# Side-chain swaps in a nanobody against a DUF192 protein

The target was a DUF192 domain-containing protein from an unclassified Sphingobium.

Target sequence: MEVALTERQQEQGLMFRKSLAPEGGMLFPMDPPRTASFWMKNTLIPLDMLFIHTDGSIAFLKANAAPYSREPVSAGIPVAAVLELRGGRAAELGIGEGDHVQWGDCTASAPASPLNFCPG

Starting nanobody, numbered sequentially along the chain: QVQLQESGGGLVQPGGSLRLSCAASGFTSSSLAFRWYRQAPGEEREFVAFIYSPVGLLNYADSVKGRFTISRDNGKNTLYLQMNSLKPEDTAVYFCVAILTPTNNSWGQGTQVTVSS

Structure prediction before any mutation:
């Protein structure tokens, strides 16, 4: 699982990738939260796009976004992150809108980090 | 071949707590989604909780939300279900499940949880 922290990393995304492993994907954290708009420009494989609300829920899932599409994809609300998986992977895992996401170290003693997302 | 072994079940009073464990072996990195199900006598299996480990995607059945917590030990291939504020209606055999594909799941044999005064 890759993480795109910088603006450059987020602009590149998964462009030009010919495949993803089953555990592969890219996480796009947004601090502060923003209304994110994604597209499939230069993206060779289908992707699932999961838009994650600040409460940790998946607010919107775009399943199997078409390769090369320039149509913007958005949840229409500020989100804390977007998760991109190989197209169809969300269905394989039984993951969908309303499910909750966290990542990194969410123990009570964990230090603050941009790599941790620990909604209540 | 993923194999799962549950443990930690037992008899507990209402309001009590138990922590169930599920040890996985034969595990590949692609087996990163796990679920707990439960089944009371004469009932159909009921979804309890799930986790997709790399990102920590979580969901809970409404009946257990706020009382149960699913987690996974990083590096030990062990899945946990922390059950707090237990009620008699939580009495069931609890099963862990590894989700490999939509049609290829591995199940444990189950562990009995009994909540009774």
């Amino acid at each position: 699982m890759e993480v795109a922290l910088t603006e450059r990393q987020q602009e590149q995304g998964l462009m030009f990738r010919k495949s993803l492993a089953p555990e592969g994907g890219m996480l796009f954290p947004m601090d502060p939260p923003r209304t994110a708009s994604f597209w499939m420009k230069n993206t060779l494989i289908p992707l699932d796009m999961l838009f994650i609300h600040t409460d940790g829920s998946i607010a919107f899932l775009k399943a199997n976004a078409a390769p090369y599409s320039r149509e913007p994809v958005s949840a229409g609300i500020p989100v804390a992150a977007v998760l991109e998986l190989r197209g169809g992977r969300a269905a394989e895992l039984g993951i969908g809108e309303g499910d909750h996401v966290q990542w990194g170290d969410c123990t009570a003693s964990a230090p603050a980090s941009p790599l941790n997302f620990c909604p209540g | 071949q993923v194999q799962l072994q549950e443990s930690g079940g037992g008899l507990v009073q209402p309001g009590g707590s138990l922590r169930l464990s599920c040890a996985a072996s034969g595990f590949t990195s692609s087996s990163l989604a796990f679920r707990w199900y439960r089944q009371a006598p004469g009932e159909e299996r009921e979804f309890v909780a799930f986790i997709y480990s790399p990102v920590g995607l979580l969901n809970y059945a409404d009946s257990v939300k706020g009382r149960f917590t699913i987690s996974r030990d990083n590096g030990k291939n062990t899945l946990y279900l922390q059950m707090n504020s237990l009620k008699p209606e939580d009495t069931a055999v609890y099963f862990c499940v590894a989700i490999l594909t939509p049609t290829n799941n591995s199940w444990g044999q189950g562990t009995q949880v009994t909540v009774s005064s």

All structures and binding effects described here came from computation, not measurement.

1. Introducing P102->F into the binder's CDR3 left its predicted affinity about unchanged. Neither proline nor phenylalanine gave a reliable model of the complex, so there were no contacts to compare. The starting design remained the parent sequence.

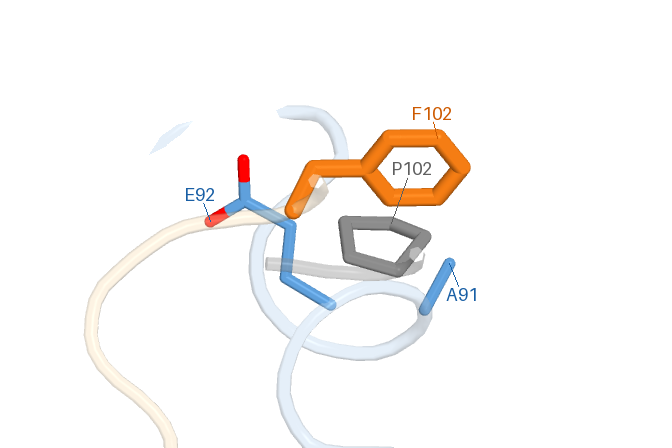
P102->F near target A91 and E92, with the old side chain gray, the new one orange and target residues blue. The close-ups each come from a single predicted structure, whose polar contacts are dashed; only those that persist from model to model count as bonds in the text.

2. The predicted effect of S30->D/I99->R on affinity was beneficial. The binder now took a defined position. In CDR3, R99 hydrogen-bonded to the backbone of target E92 and lay against L93, while D30 in CDR1 only grazed target E23. Arginine offers hydrogen-bond donors that the isoleucine side chain lacks, which may have suited this target helix, though neither swap was tested alone. Both were kept.

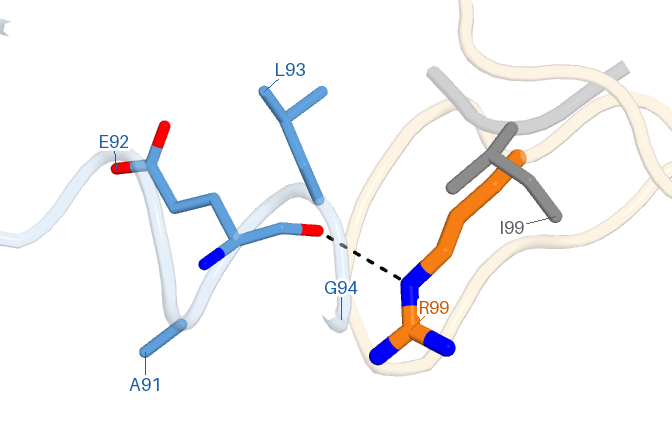
I99->R beside target A91, E92, L93 and G94.

3. With F50->W/Y52->M in CDR2, the nanobody became a far weaker predicted binder. F50 had rested on target I95, while Y52 had touched target L93 and hydrogen-bonded to the backbone of P22. The variant could not be placed reliably. Tryptophan may have been too bulky, or methionine a poor substitute for tyrosine's ring and hydroxyl. The parent sequence stood.

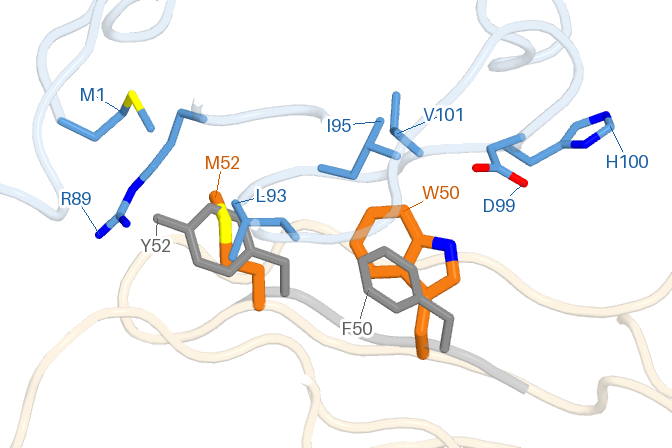
F50->W/Y52->M near target L93, I95 and D99.

4. The variant V55->N/P102->H was predicted to destabilize binding greatly, and was dropped. Binder V55 had met target M1, L27 and L83, and binder P102 had met E92, but no dependable complex remained. A polar amide on that hydrophobic patch was a plausible cause, although the histidine may have contributed.

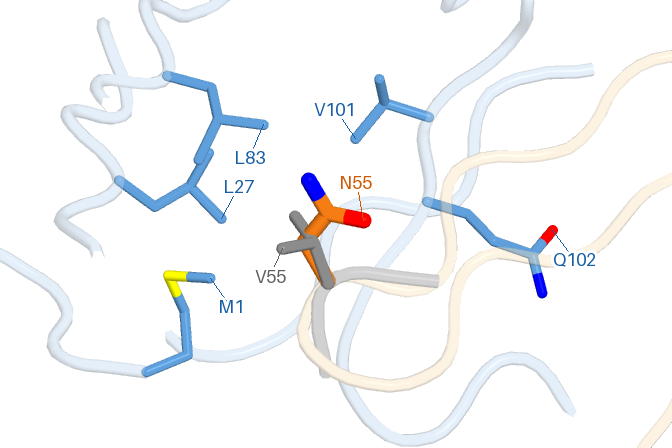
V55->N overlaid on the parent's pose, near target M1, L27 and L83.

5. Introducing S31->H/L57->G sharply decreased predicted affinity. The backbone of binder S31 had hydrogen-bonded to target R89, and binder L57 had covered target I95 and V101. The binding mode became uncertain, perhaps because glycine removed that hydrophobic cover or histidine crowded CDR1. Neither swap was kept.

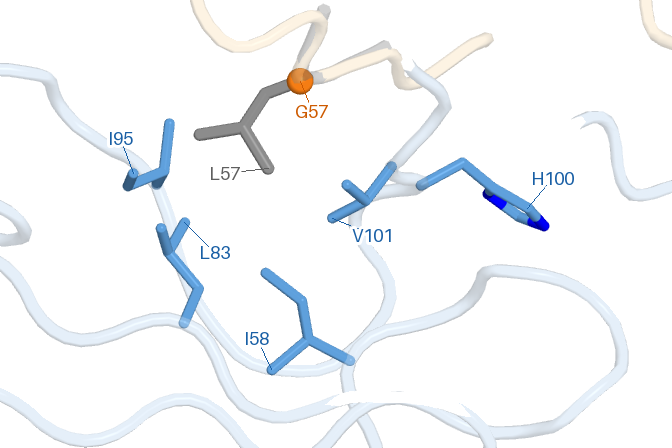
L57->G overlaid on the parent's pose, near target I95 and V101.

6. The computed effect of A33->S/F50->W was strongly detrimental. In the parent sequence, A33 in CDR1 had only brushed target L93, and F50 had contacted I95. The variant found no convincing position and was discarded. A second loss involving tryptophan suggested limited room at binder position 50, without isolating that swap.

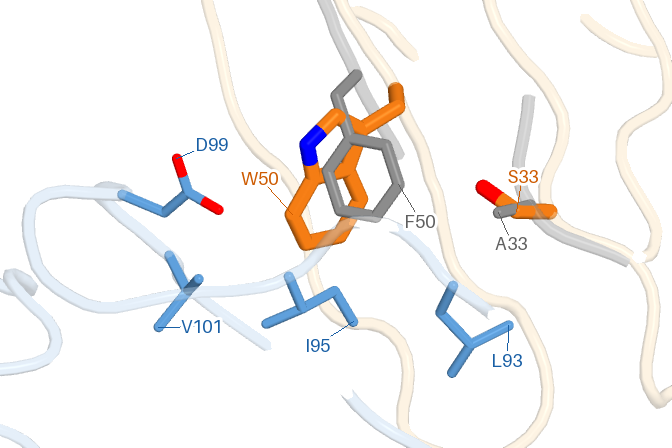
A33->S/F50->W near target L93 and I95.

7. Once V55->T/L58->P was introduced, the nanobody was expected to bind far more weakly, and no reliable complex formed. Binder L58 had touched target Q102 and made a backbone-to-backbone hydrogen bond with H100. Proline lacks the amide hydrogen used in such strand pairing, while threonine would bring a hydroxyl to target M1, L27 and L83. Either could have hurt, and both were dropped.

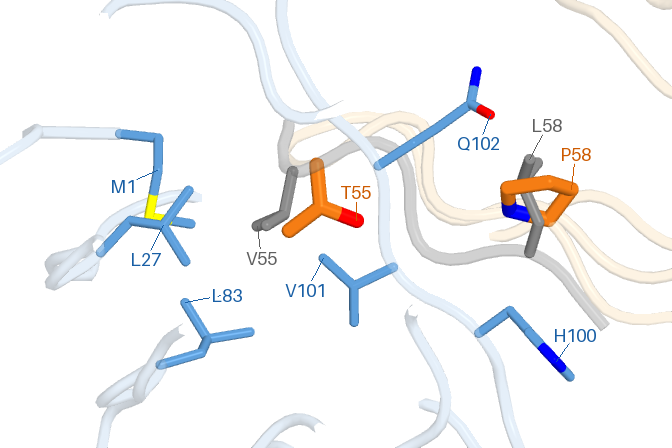
V55->T/L58->P overlaid on the parent's pose, near target M1, L83, H100 and Q102.

8. For Y52->F/L58->I, the prediction was a large destabilization of binding, with no trustworthy placement. Phenylalanine removed the hydroxyl that probably linked binder Y52 to the backbone of target P22. Isoleucine, which branches close to the main chain, may have disturbed the fit at target H100 and Q102. The parent sequence was retained.

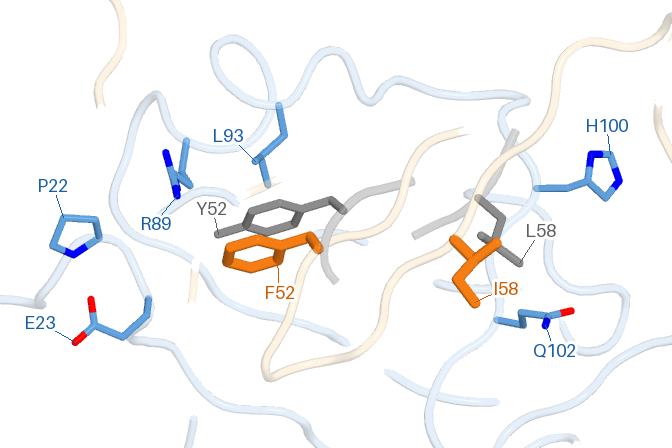
Y52->F/L58->I near target P22, L93, H100 and Q102.

9. Introducing F50->R alone greatly decreased predicted affinity, and the swap was rejected. The phenyl ring had lain against target I95, whereas arginine left the complex undefined. This hydrophobic spot apparently suited a nonpolar ring better than a long, charged side chain.

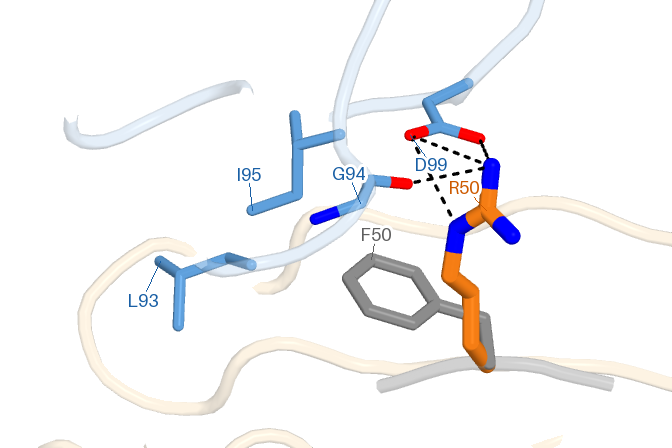
F50->R near target L93, G94, I95 and D99.

10. The modelled effect of L58->W/T101->N was beneficial. Binder W58 preserved the backbone bond with target H100 and leaned on that histidine, where leucine had leaned on Q102. Binder N101 met target E92 more fully than threonine had, and binder A33 closed onto L93. Aromatic packing, a closer CDR3 or both may have helped. The pair entered the parent sequence.

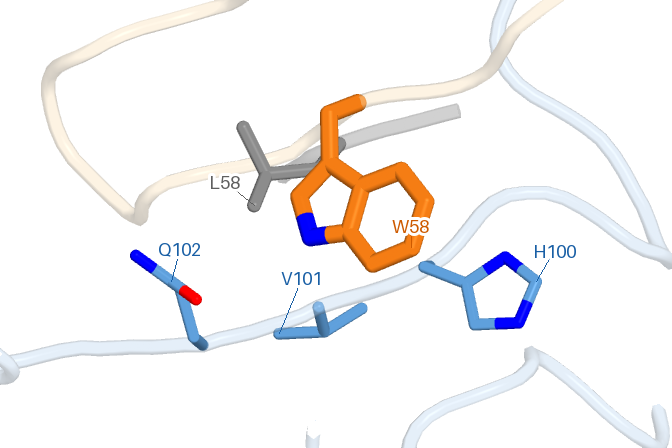
L58->W beside target H100, V101 and Q102.

11. With P54->A/L57->I, the nanobody became a tighter predicted binder, and both swaps were carried forward. A54 touched target E23 as proline had. L57 had contacted target I95 and V101, while I57 centered on I95, which binder Y52 now also reached. The pair may have let CDR2 settle more snugly around that hydrophobic residue.

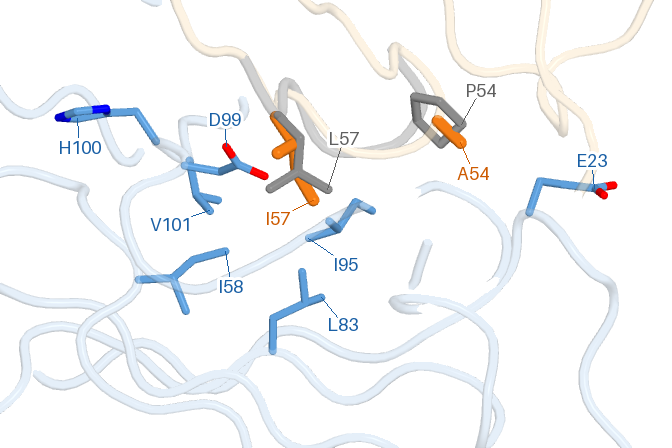
P54->A/L57->I near target E23, I95 and V101.

12. The variant W58->N was computed to destabilize binding and was set aside. Asparagine kept the backbone bond to target H100 but lost the packing against it. Binder F50 also lost contact with target D99, and binder R99 lost a hydrogen bond to the backbone of target A91. The broad indole ring seemed to add support that backbone pairing alone could not.

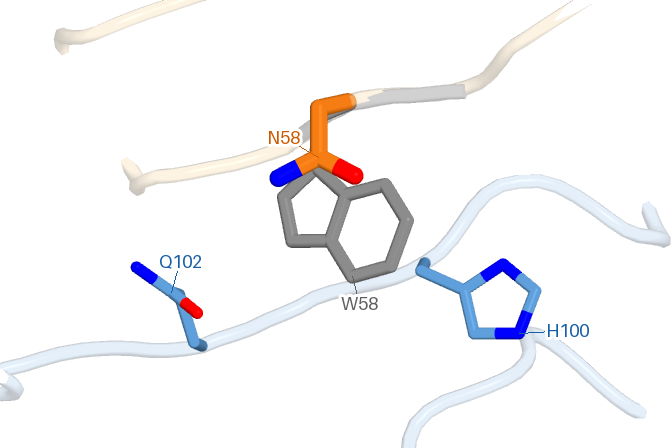
W58->N beside target H100 and Q102.

13. Introducing G56->S into CDR2 decreased predicted affinity, so glycine stayed. Both residues made a backbone-to-backbone hydrogen bond with target Q102, and serine added packing against it. The contacts did not explain the loss; the loop may have needed a backbone shape that glycine adopts more easily.

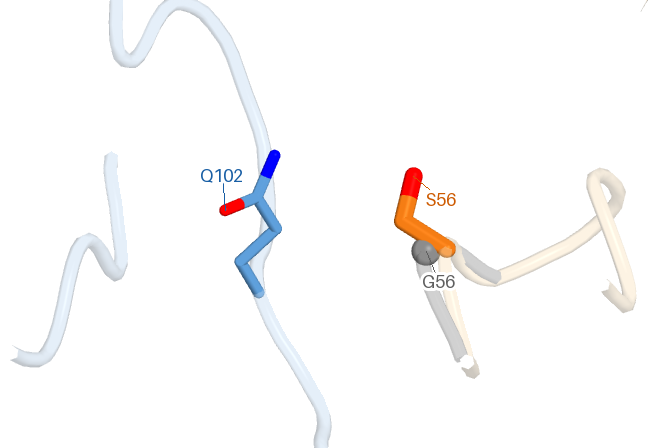
G56->S beside target Q102.

14. The expected effect of L100->Y in CDR3 was beneficial, and it joined the parent sequence. Leucine had only skimmed target R89, E92 and L93. Tyrosine lay against target P22, and its backbone hydrogen-bonded to R89, while binder V55 gained contact with target W103. Aromatic rings often sit well on proline, which may explain the gain.

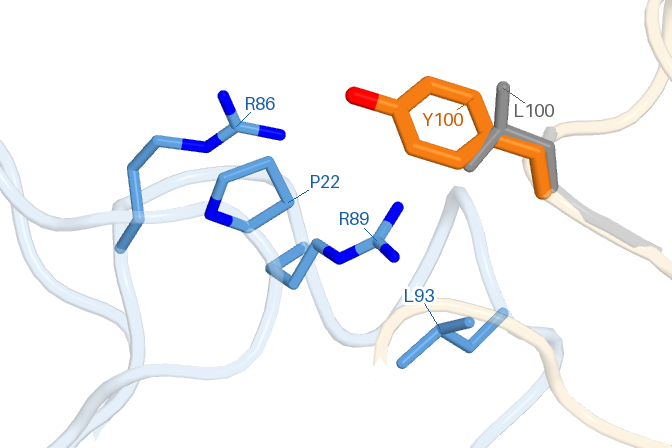
L100->Y near target P22, R89 and L93.

15. Once R99->V/P102->R was introduced, the modelled binding became far weaker. Valine still touched target L93 but lost arginine's hydrogen bonds to the backbone of A91 and E92. Binder R102 kept proline's contact with target E92, adding a backbone bond to it and packing on A91. Elsewhere, binder I57 gained target D99, while binder D30, F50 and V55 lost E23, D99 and W103, respectively. The new contacts apparently could not offset the losses, and the pair was dropped.

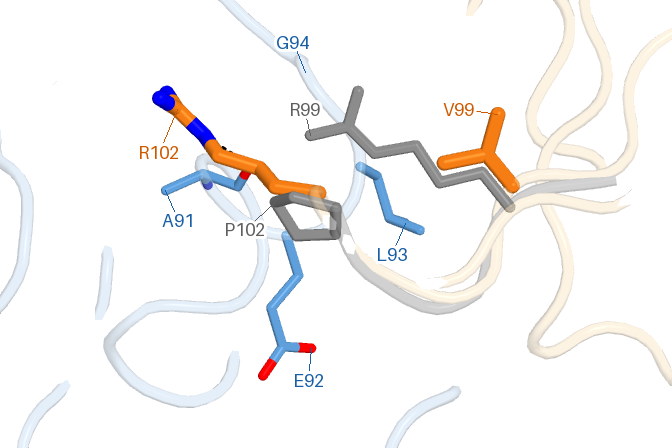
R99->V/P102->R beside target A91, E92 and L93.

16. The variant S31->A/V55->L was predicted to stabilize binding and became the parent sequence. Like serine, A31 touched target P22 and bonded to R89 through its backbone. L55 kept target M1 and L83 but exchanged W103 for L85. Binder I57 gained target L83 and lost V101, while binder A33 and Y52 lost L93 and I95, respectively. The longer leucine may have filled the hydrophobic patch better, though its share was not isolated.

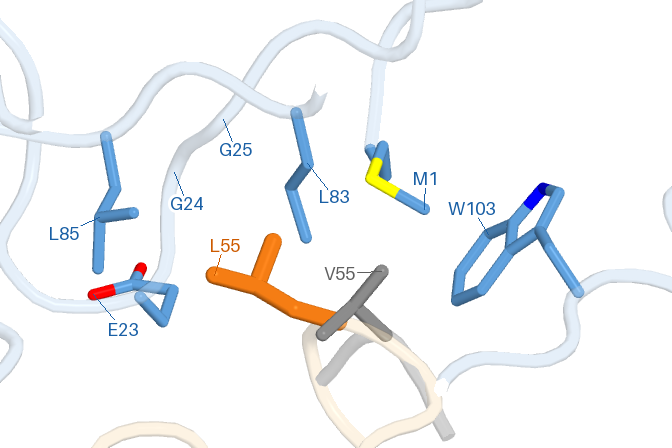
V55->L among target M1, L83, L85 and W103.

17. Introducing A54->R/N59->D greatly decreased predicted affinity and left no credible complex. Binder A54 had touched target E23, and binder N59 had both contacted and hydrogen-bonded to target D99. Aspartate would replace a donor with a negative charge facing another, while arginine, though complementary to E23, may have been too large. Neither was kept.

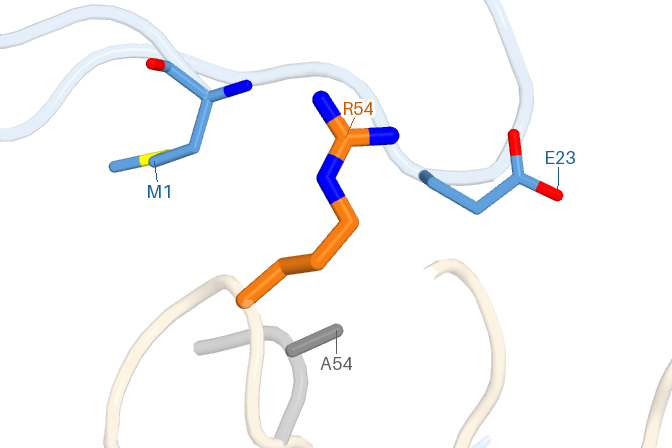
A54->R near target M1 and E23.

18. The computed effect of G56->L was detrimental, and the parent sequence stood. Leucine kept the backbone bond to target Q102 and added packing there. Binder A33 and L55 gained target L93 and W103, but Y52 lost its bond to target P22, and L55 and I57 lost L85 and L83. As with serine, adding a side chain seemed to disturb the loop's preferred shape.

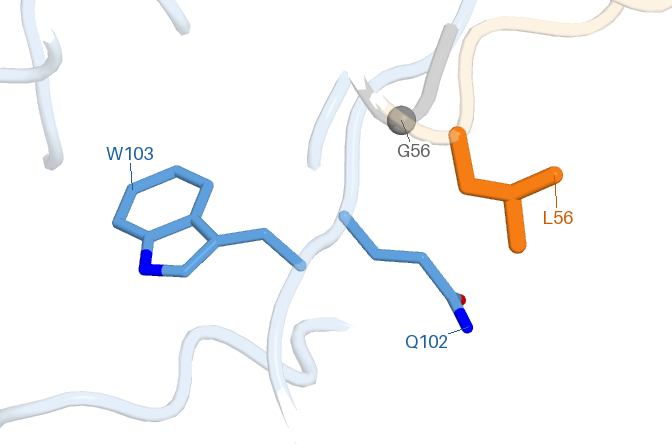
G56->L beside target Q102 and W103.

The best design carried S30->D/S31->A/P54->A/V55->L/L57->I/L58->W/I99->R/L100->Y/T101->N. It had a confidently modelled interface and was predicted to bind far better than the starting nanobody.

Final sequence: QVQLQESGGGLVQPGGSLRLSCAASGFTSDALAFRWYRQAPGEEREFVAFIYSALGIWNYADSVKGRFTISRDNGKNTLYLQMNSLKPEDTAVYFCVARYNPTNNSWGQGTQVTVSS

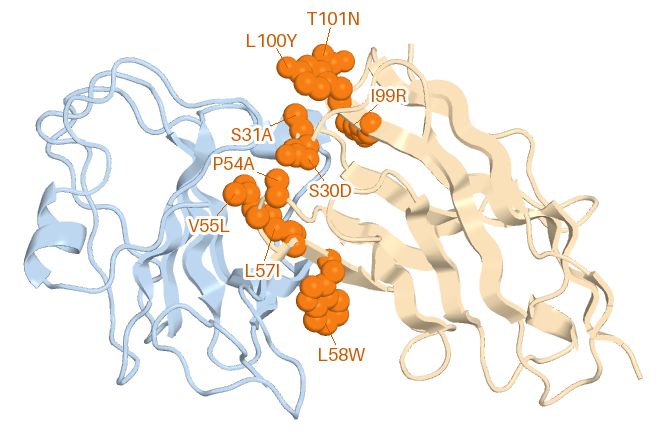
The final complex, with the target pale blue, the binder pale orange and side chains that differ from the start as orange spheres.

Against this target, the predictions favored a CDR2 that combined hydrophobic packing with backbone pairing. Binder F50, L55 and I57 supplied nonpolar side chains to target M1, L83, L85 and I95. Binder G56 and W58 paired with the target strand at Q102 and H100, with no side chain preferred at 56 and a large aromatic at 58. Binder Y52 and N59 added hydrogen bonds to target P22 and D99.

At the target helix, the predictions favored a long hydrogen-bond donor at binder position 99, reaching the backbone of A91 and E92, while the unchanged binder R35 bonded to that of L93 and G94. An aromatic at binder position 100 and a small residue at 31 met target P22, and both backbones bonded to R89.

Single swaps argued against arginine at binder position 50, serine or leucine at 56, and asparagine at 58. Paired swaps warned, less specifically, against tryptophan at 50, polar residues at 55, glycine at 57, proline at 58, an acid at 59, and replacing Y52 or R99.